The target is an Nmd3 N-terminal domain-containing protein from Planctomycetota.

Target sequence: MKKASRFNKHTRGQLSNENDPYLPPKGKGLPSVSLCKDCTAVYQNKKWFLDPKLYEKKKAMKTVNWVTCPACKKIKENVPGGIVKLKGDFLKEHKQEIMNLIRHEDERSKTYNPLKRIMKIQEKNNEIEIHTTTGTLAQRIGSILFKAYDGEVEYKKHENMKFIRVEWRR

Starting minibinder: SKKNKIMQKLIDLIYDAVFSGDEKIFKKRLKKIIKLAEKKDRKEIFENALDYLEEEIKESESFDPELAENYKRMYKLVKKVLKEQ

Backbone model:
């Protein structure tokens, strides 16, 4: 076939936030103390926190910059970083148990990166589809299900859509 | 498959270890998990772990620079262990 295929040996620049339109460019942070208009995310000291008590405290300040945080922006624009599909007879028989585990992991993930969130959950034909703001949360959901219940986990990257698809089947 | 199971164990290790900060324990556990893999699969398993870490770095870098640095240190450790294999 053709000439040598192009491959993903691009420069380290593909790890920068300039390749993700939902992240601020490196070196251009938000003003100190920015609050999300749509959730309780607080940006200060170049870091995001998801903390309702801190949010209310900072909300009373004289100068507050209001923004839409990256997670809420992805939710509003329906641009997931990951999609998880759950399938199988075991899923059907243990649905509530499985969903409780996933929601627990969602809460745990927020302590690591407060912008990692489940965007929506859809049930169709005894299958469950979960959309996440980040691809790593989708991968983590696959990992915890495999750890807890075994089954089959598969990952597929969609370069044209810039997201990852995870399928767990049992 | 056994390969997929080991890949999931590495993702779990990375996730659990990022806040502990103990590089020696991470390295020791990483080596133990890799030895569970057949030699033919080890490169693919390491590359999967590196791909996962690259995404965590990308996602963290502008939100939480300290977390991003923790993932970068783990990335370097995984590459170092790969070279030692």
């Amino acid at each position: 076939m053709k000439k040598a295929s192009r491959f993903n040996k691009h420069t380290r620049g593909q790890l920068s936030n300039e390749n993700d339109p939902y992240l601020p460019p490196k070196g251009k942070g938000l003003p100190s103390v920015s609050l999300c208009k749509d959730c309780t995310a607080v940006y200060q000291n170049k870091k995001w926190f998801l903390d309702p008590k801190l949010y209310e405290k900072k909300k009373a300040m004289k100068t507050v910059n209001w923004v839409t945080c990256p997670a809420c922006k992805k939710i509003k624009e329906n641009v997931p970083g990951g999609i998880v599909k759950l399938k199988g007879d075991f899923l059907k028989e243990h649905k509530q148990e499985i969903m409780n585990l996933i929601r627990h992991e969602d809460e745990r993930s927020k302590t690591y990166n407060p912008l990692k969130r489940i965007m929506k959950i859809q049930e169709k034909n005894n299958e469950i589809e979960i959309h996440t703001t980040t691809g790593t949360l989708a991968q983590r959901i696959g990992s915890i299900l495999f750890k807890a219940y075994d089954g089959e986990v598969e990952y597929k990257k969609h370069e044209n859509m810039k997201f990852i698809r995870v399928e767990w089947r049992r | 498959s056994k390969k997929n199971k080991i890949m999931q164990k590495l993702i779990d290790l990375i996730y659990d270890a990022v806040f502990s900060g103990d590089e020696k324990i991470f390295k020791k556990r990483l080596k133990k998990i890799i030895k569970l893999a057949e030699k033919k699969d080890r490169k693919e398993i390491f590359e999967n772990a590196l791909d996962y870490l690259e995404e965590e770095i990308k996602e963290s870098e502008s939100f939480d620079p300290e977390l991003a640095e923790n993932y970068k240190r783990m990335y370097k450790l995984v590459k170092k262990v790969l070279k030692e294999q």

All structures and binding effects here were predicted by computation, and none were measured.

## Step 1: E47→Q + F63→S

What E47→Q + F63→S did, basically, was boost predicted binding by a large margin. Binder position 47 made no steady contact before or after. On helix 3, S63 kept the phenylalanine's backbone hydrogen bond and packing with target W48, reached target L115, and hydrogen-bonded to target N113, which the ring had only leaned on. A small polar side chain probably suited this spot, though the paired edits and a shifted pose left the credit uncertain. This variant became the parent sequence.

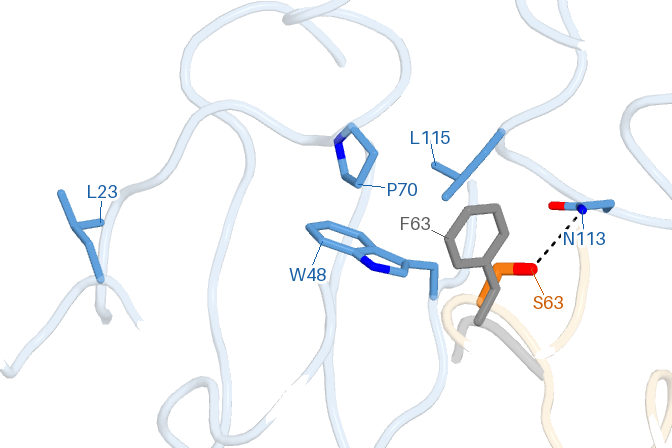
F63→S near target W48, N113 and L115, with the old side chain gray, the new one orange and target residues blue. Throughout, dashed lines are the polar contacts of just the one model drawn; only those that persist from model to model count as bonds in the text.

## Step 2: E56→Y

Taken alone, the E56→Y variant was predicted to bind far less tightly than the parent sequence. The helix 3 glutamate had formed a salt bridge with target K116 and a hydrogen bond with target T136. Tyrosine merely rested against T136, and as the pose moved, binder D12 lost its salt bridge to target K147. An uncharged ring apparently could not replace the carboxylate, and the edit was dropped.

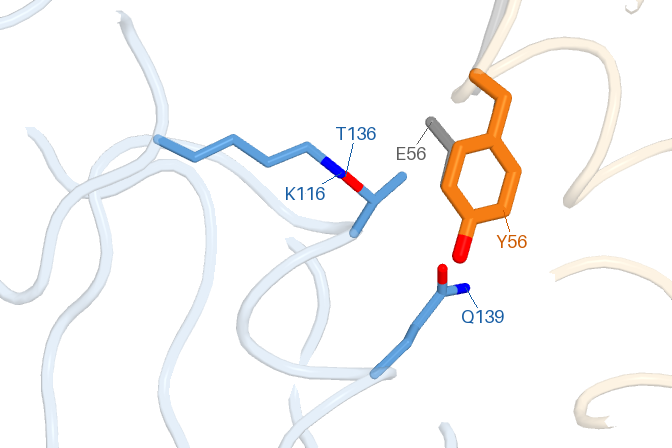
E56→Y near target K116, T136 and Q139, with the old binder laid onto the new pose.

## Step 3: E59→D + S63→T

With E59→D + S63→T, computed binding came out weaker than for the parent sequence. On helix 3, D59 still hydrogen-bonded to target T136 but lost the bond to its backbone and the salt bridge to target K116, plausibly for lack of reach. The branched T63 kept its packing but lost the hydrogen bonds to target W48 and N113. Either conservative edit could have been responsible, and neither was kept.

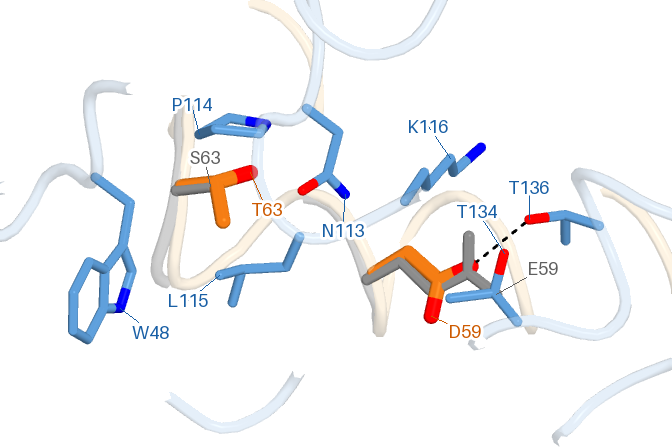
E59→D + S63→T near target W48, N113, K116 and T136, with the old binder laid onto the new pose.

## Step 4: D12→E + E56→D + S63→Q

With D12→E + E56→D + S63→Q, the binder was predicted to hold the target far less firmly. No reliable pose emerged, so the new contacts were unknown. Previously, D12 on helix 1 had paired with target K147, E56 with target K116, and S63 with target W48 and N113. The edits preserved charge but altered side-chain length, suggesting that reach mattered at one or more of these sites. The parent sequence stayed.

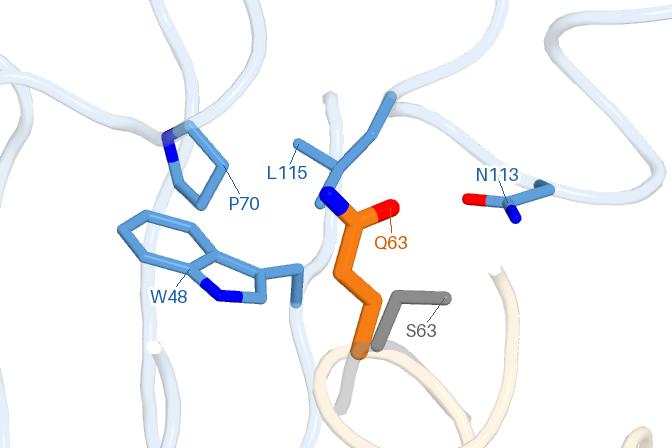
S63→Q near target W48, N113 and L115, with the variant laid onto the earlier design's pose.

## Step 5: Y52→F + S62→D

The Y52→F + S62→D variant showed much poorer predicted binding. Both positions lay on helix 3. F52 sat against target T136 and Q139 just as the tyrosine had, while position 62 went from grazing the target to resting on its K26, without a salt bridge. The missing hydroxyl or the added charge may have been costly, but the contacts did not explain so large a drop. Both edits were discarded.

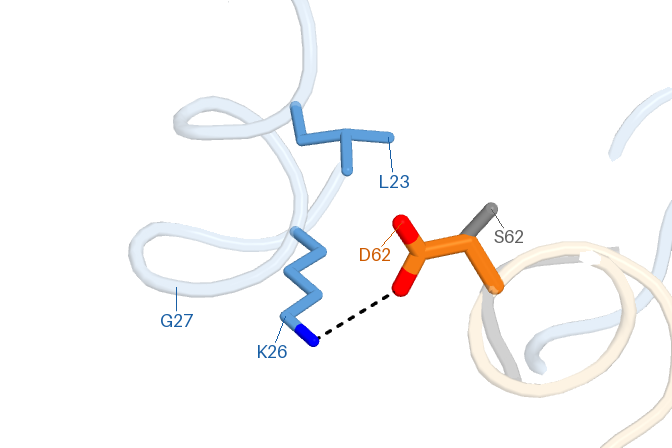
S62→D near target L23, K26 and G27.

## Step 6: I57→V + S62→Q

What I57→V + S62→Q did was raise predicted binding. Position 57, on helix 3, had no steady target contact in either form, and Q62 only brushed target Y43, W48, P70 and L115. Glutamine generally favors helices more than serine does, and the pose shifted, but no firm new contact accounted for the gain. Both edits entered the parent sequence.

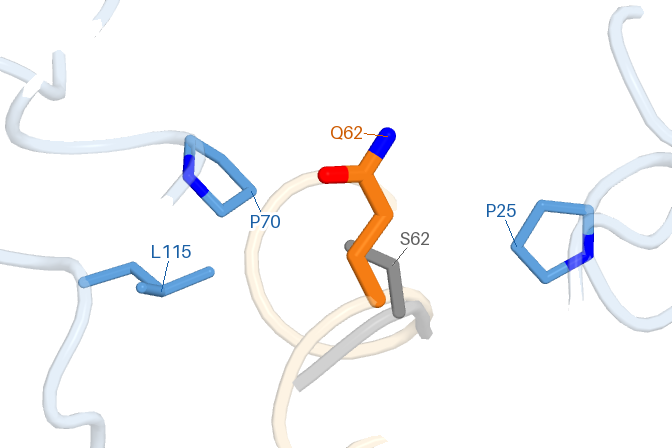
S62→Q near target P25, P70 and L115, with the old binder laid onto the new pose.

## Step 7: K58→E

On its own, the K58→E variant was expected to bind more tightly than the parent sequence. The helix 3 lysine had made no steady contact, whereas glutamate formed a salt bridge with target K162. Helix 1 also resettled, bringing binder N4 against target V153 and binder I11 against target Q139. The charge reversal plausibly suited this lysine-rich target, though the new pose may have mattered as much as the bridge. The edit was carried forward.

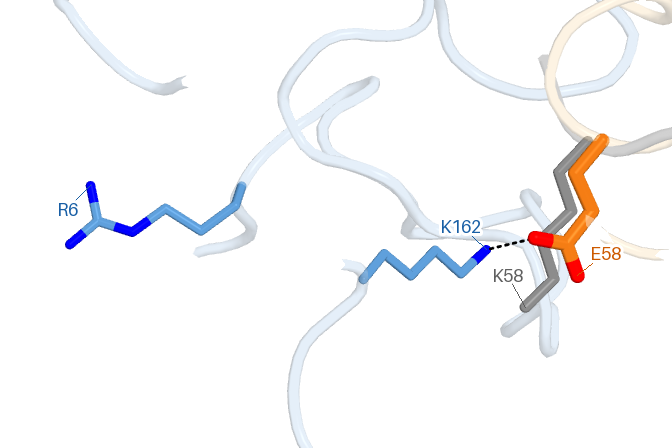
K58→E near target R6 and K162.

## Step 8: V18→E + L67→P

With V18→E + L67→P, modelled binding came out far weaker than for the parent sequence. V18 on helix 1 had packed against target Y112, which glutamate hardly reached. Position 67 only skimmed that ring before and after, but proline may have distorted helix 4. Binder Y15 also left Y112, while gaining a hydrogen bond to target R108. Reduced nonpolar cover of Y112 was a plausible cause, and the pair was set aside.

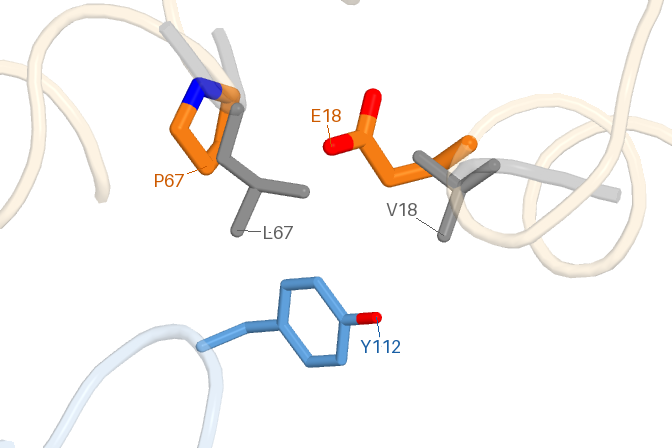
V18→E + L67→P near target Y112.

## Step 9: I11→V + Q62→E + D64→E

With I11→V + Q62→E + D64→E, the binder held the target much less firmly in the prediction. On helix 1, the smaller V11 kept target S143 but lost Q139 and R140. Position 62 traded target L23 and L115 for K26, as though an acid there were drawn toward the lysine. In the loop after helix 3, E64 retained the salt bridge to target K47. Thinner packing and the shifted pose may have hurt, but no edit was isolated and none was kept.

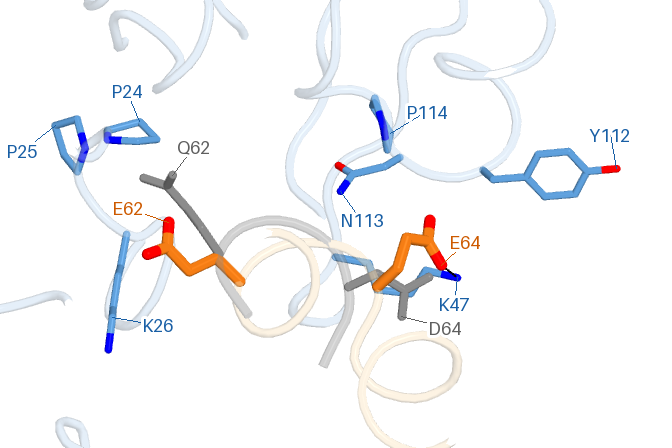
Q62→E + D64→E near target K26, K47 and Y112.

## Step 10: E59→G + D64→E

The E59→G + D64→E variant showed far poorer computed binding. E59 had nestled against target T134 and T136, hydrogen-bonding to T136 and the backbone of G135 at the start of a target helix, a natural site for a carboxylate. Glycine kept only the backbone bond to target N113. E64 exchanged target K47 for Y112, and binder S63 lost its backbone bond to target W48. This end of helix 3 seemed to have lost its anchoring, and the parent sequence was retained.

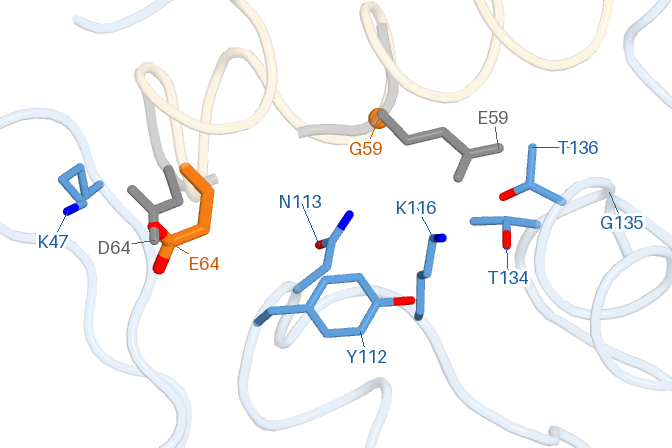
E59→G + D64→E near target K47, N113, T134, G135 and T136.

## Step 11: E59→R + D64→S

What E59→R + D64→S did, basically, was cut predicted binding sharply. The complex could not be modelled with confidence. The edits removed the carboxylate that had bonded to target G135 and T136 and the one that had paired with target K47. Arginine's positive charge probably suited the start of a target helix poorly, though its share of the loss was unknown. Neither edit was kept.

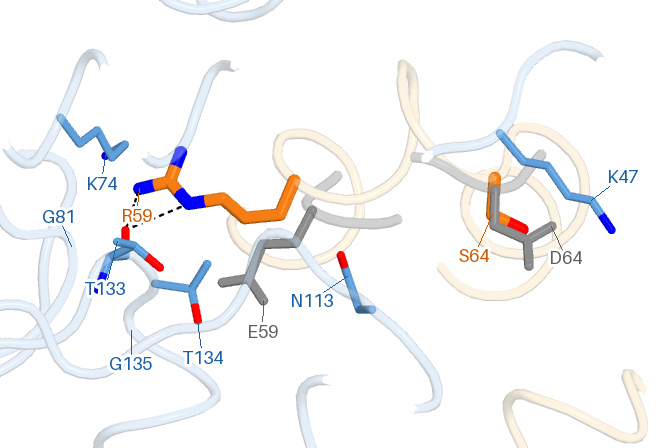
E59→R + D64→S near target K47, N113, T134 and G135.

## Step 12: F19→W + D64→L

The F19→W + D64→L variant was predicted to bind far less tightly than the parent sequence. On helix 1, W19 still lay against target Y112 and added a hydrogen bond to it. L64 also settled on Y112, giving up the salt bridge to target K47, and binder E59 lost its bonds to the backbone of target G135 and T136. Extra contact with Y112 apparently did not offset the polar losses, and the variant was dropped.

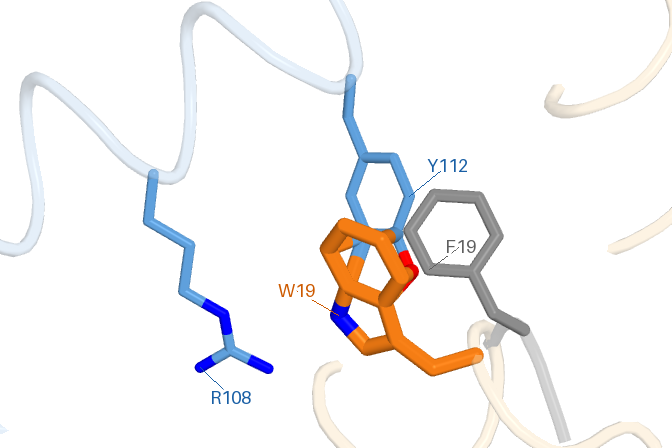
F19→W near target R108 and Y112, with the old binder laid onto the new pose.

## Step 13: Q8→S + F19→I + E38→D

With Q8→S + F19→I + E38→D, predicted binding came out stronger than for the parent sequence. On helix 1, S8 kept target S143 and F146, left K147, and hydrogen-bonded to Y155, against which binder N4 and I11 now also packed. I19 stayed on target Y112, and loop position 38 still made no steady contact. The smaller serine may have let helix 1 settle closer to the target strand, although binder E59 lost its bonds to the backbone of target G135 and T136. The edits passed together, untested singly, into the parent sequence.

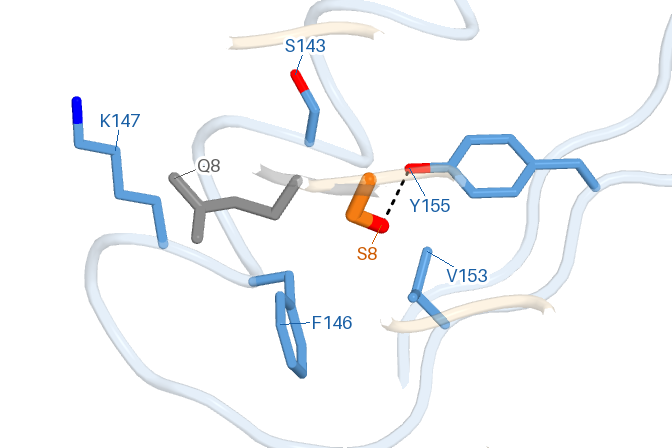
Q8→S near target S143, F146, K147, V153 and Y155.

## Step 14: N4→K + D64→Q

With N4→K + D64→Q, the modelled binder held the target less firmly. N4 on helix 1 had hydrogen-bonded to the backbone of target V153 and packed on Y155; lysine gave up both for a salt bridge with target E154. Q64 bonded to the backbone of target W48, while binder E66 took over the pairing with target K47. The replacements seemed worth less than the original contacts, and the edits were not kept.

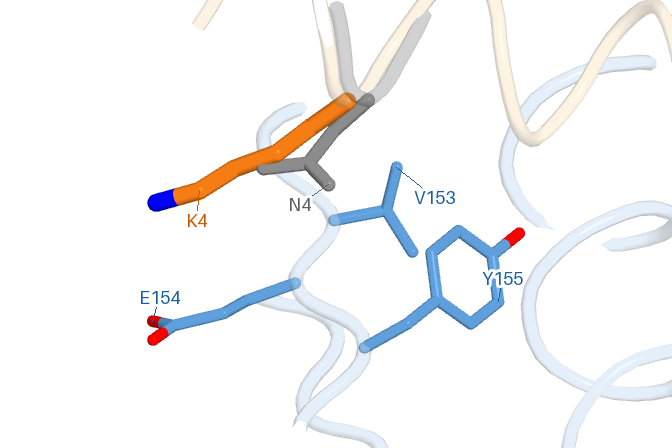
N4→K near target V153, E154 and Y155.

## Step 15: V57→I + E58→S + S63→Y

The V57→I + E58→S + S63→Y variant showed poorer predicted binding. I57 touched target F7, and S58 grazed target N17 in place of a glutamate that by then had no steady partner. Y63 lay against target W48, N113 and P114 but lost serine's hydrogen bonds to W48 and N113, as threonine had. That loss was the likeliest explanation, and the parent sequence stood.

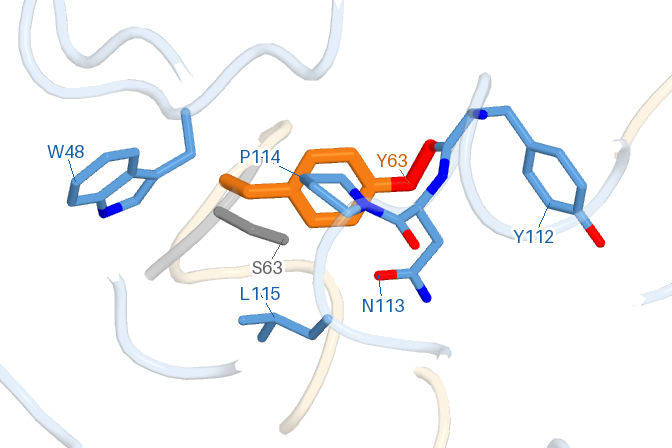
S63→Y near target W48, N113, P114 and L115.

## Step 16: N4→L + E54→Y

What N4→L + E54→Y did was reduce expected binding. Leucine, with no polar side-chain group, lost the hydrogen bond to the backbone of target V153 and touched only target E154. On helix 3, Y54 scarcely met target Y22, replacing a glutamate with no steady contact. Together with step 14, this suggested that asparagine's amide suited the target strand, though neither step isolated it. Both edits were discarded.

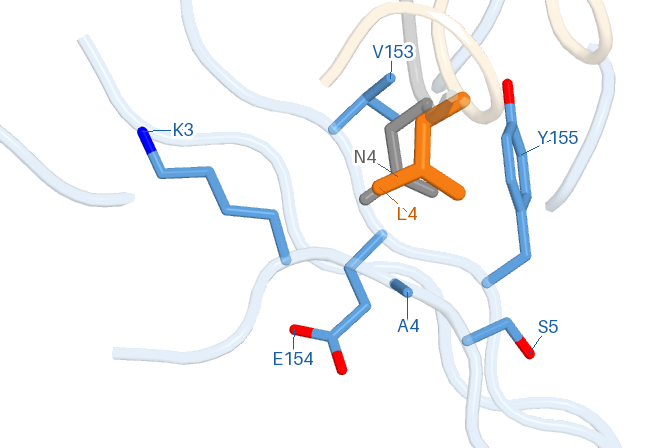
N4→L near target V153, E154 and Y155.

## Step 17: E58→S + E61→R

The E58→S + E61→R variant was predicted to bind about as tightly as the parent sequence. The pose moved, but neither helix 3 position had a steady target contact before or after. This suggested that the K162 salt bridge of step 7 was not essential and that E58→S had not driven the loss in step 15. The parent sequence was left unchanged.

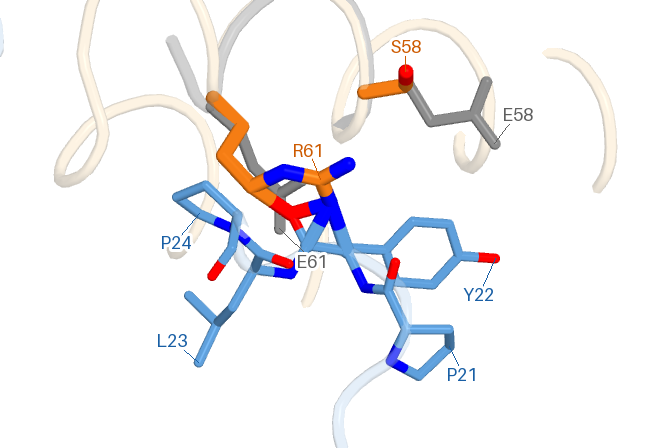
E58→S + E61→R near target P21, Y22, L23 and P24, with the old binder laid onto the new pose.

## The design and its target

The best design came from step 13. It carried Q8→S + F19→I + E38→D + E47→Q + I57→V + K58→E + S62→Q + F63→S, had a confidently modelled interface, and was predicted to bind far better than the start.

Final sequence: SKKNKIMSKLIDLIYDAVISGDEKIFKKRLKKIIKLADKKDRKEIFQNALDYLEEEVEESEQSDPELAENYKRMYKLVKKVLKEQ

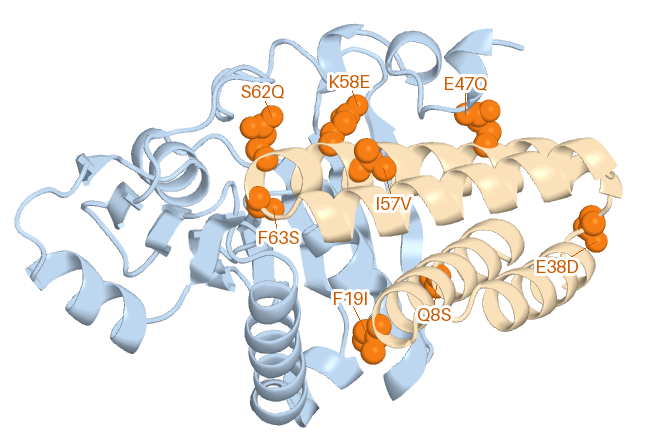
The final complex, with the target pale blue, the binder pale orange and side chains that differ from the start as orange spheres.

On helix 1, the predictions favored compact polar residues facing the target strand: N4 at the backbone of target V153 and S8 at target Y155. Binder I11 supplied nonpolar bulk against target Q139, R140, S143 and Y155, while binder D12 paired with target R140 and K147. Binder Y15 met target R108, and the nonpolar I19 and L67 covered target Y112.

On helix 3 and the following loop, they favored acids of the right length: E56 and E59 at target K116 and T136, and D64 at target K47. Position 63 did best as serine, bonded to target W48 and N113, and position 52 as tyrosine, against target T136 and Q139. Positions 58 and 61 appeared tolerant.

The predictions went against replacing those acids, even with each other, and against larger residues at 63, lysine or leucine at 4, acids at 18 or 62, and proline at 67. Apart from E56→Y, these warnings came from combined edits, so each was less certain than the overall preference for well-placed carboxylates and small hydrogen-bonding side chains.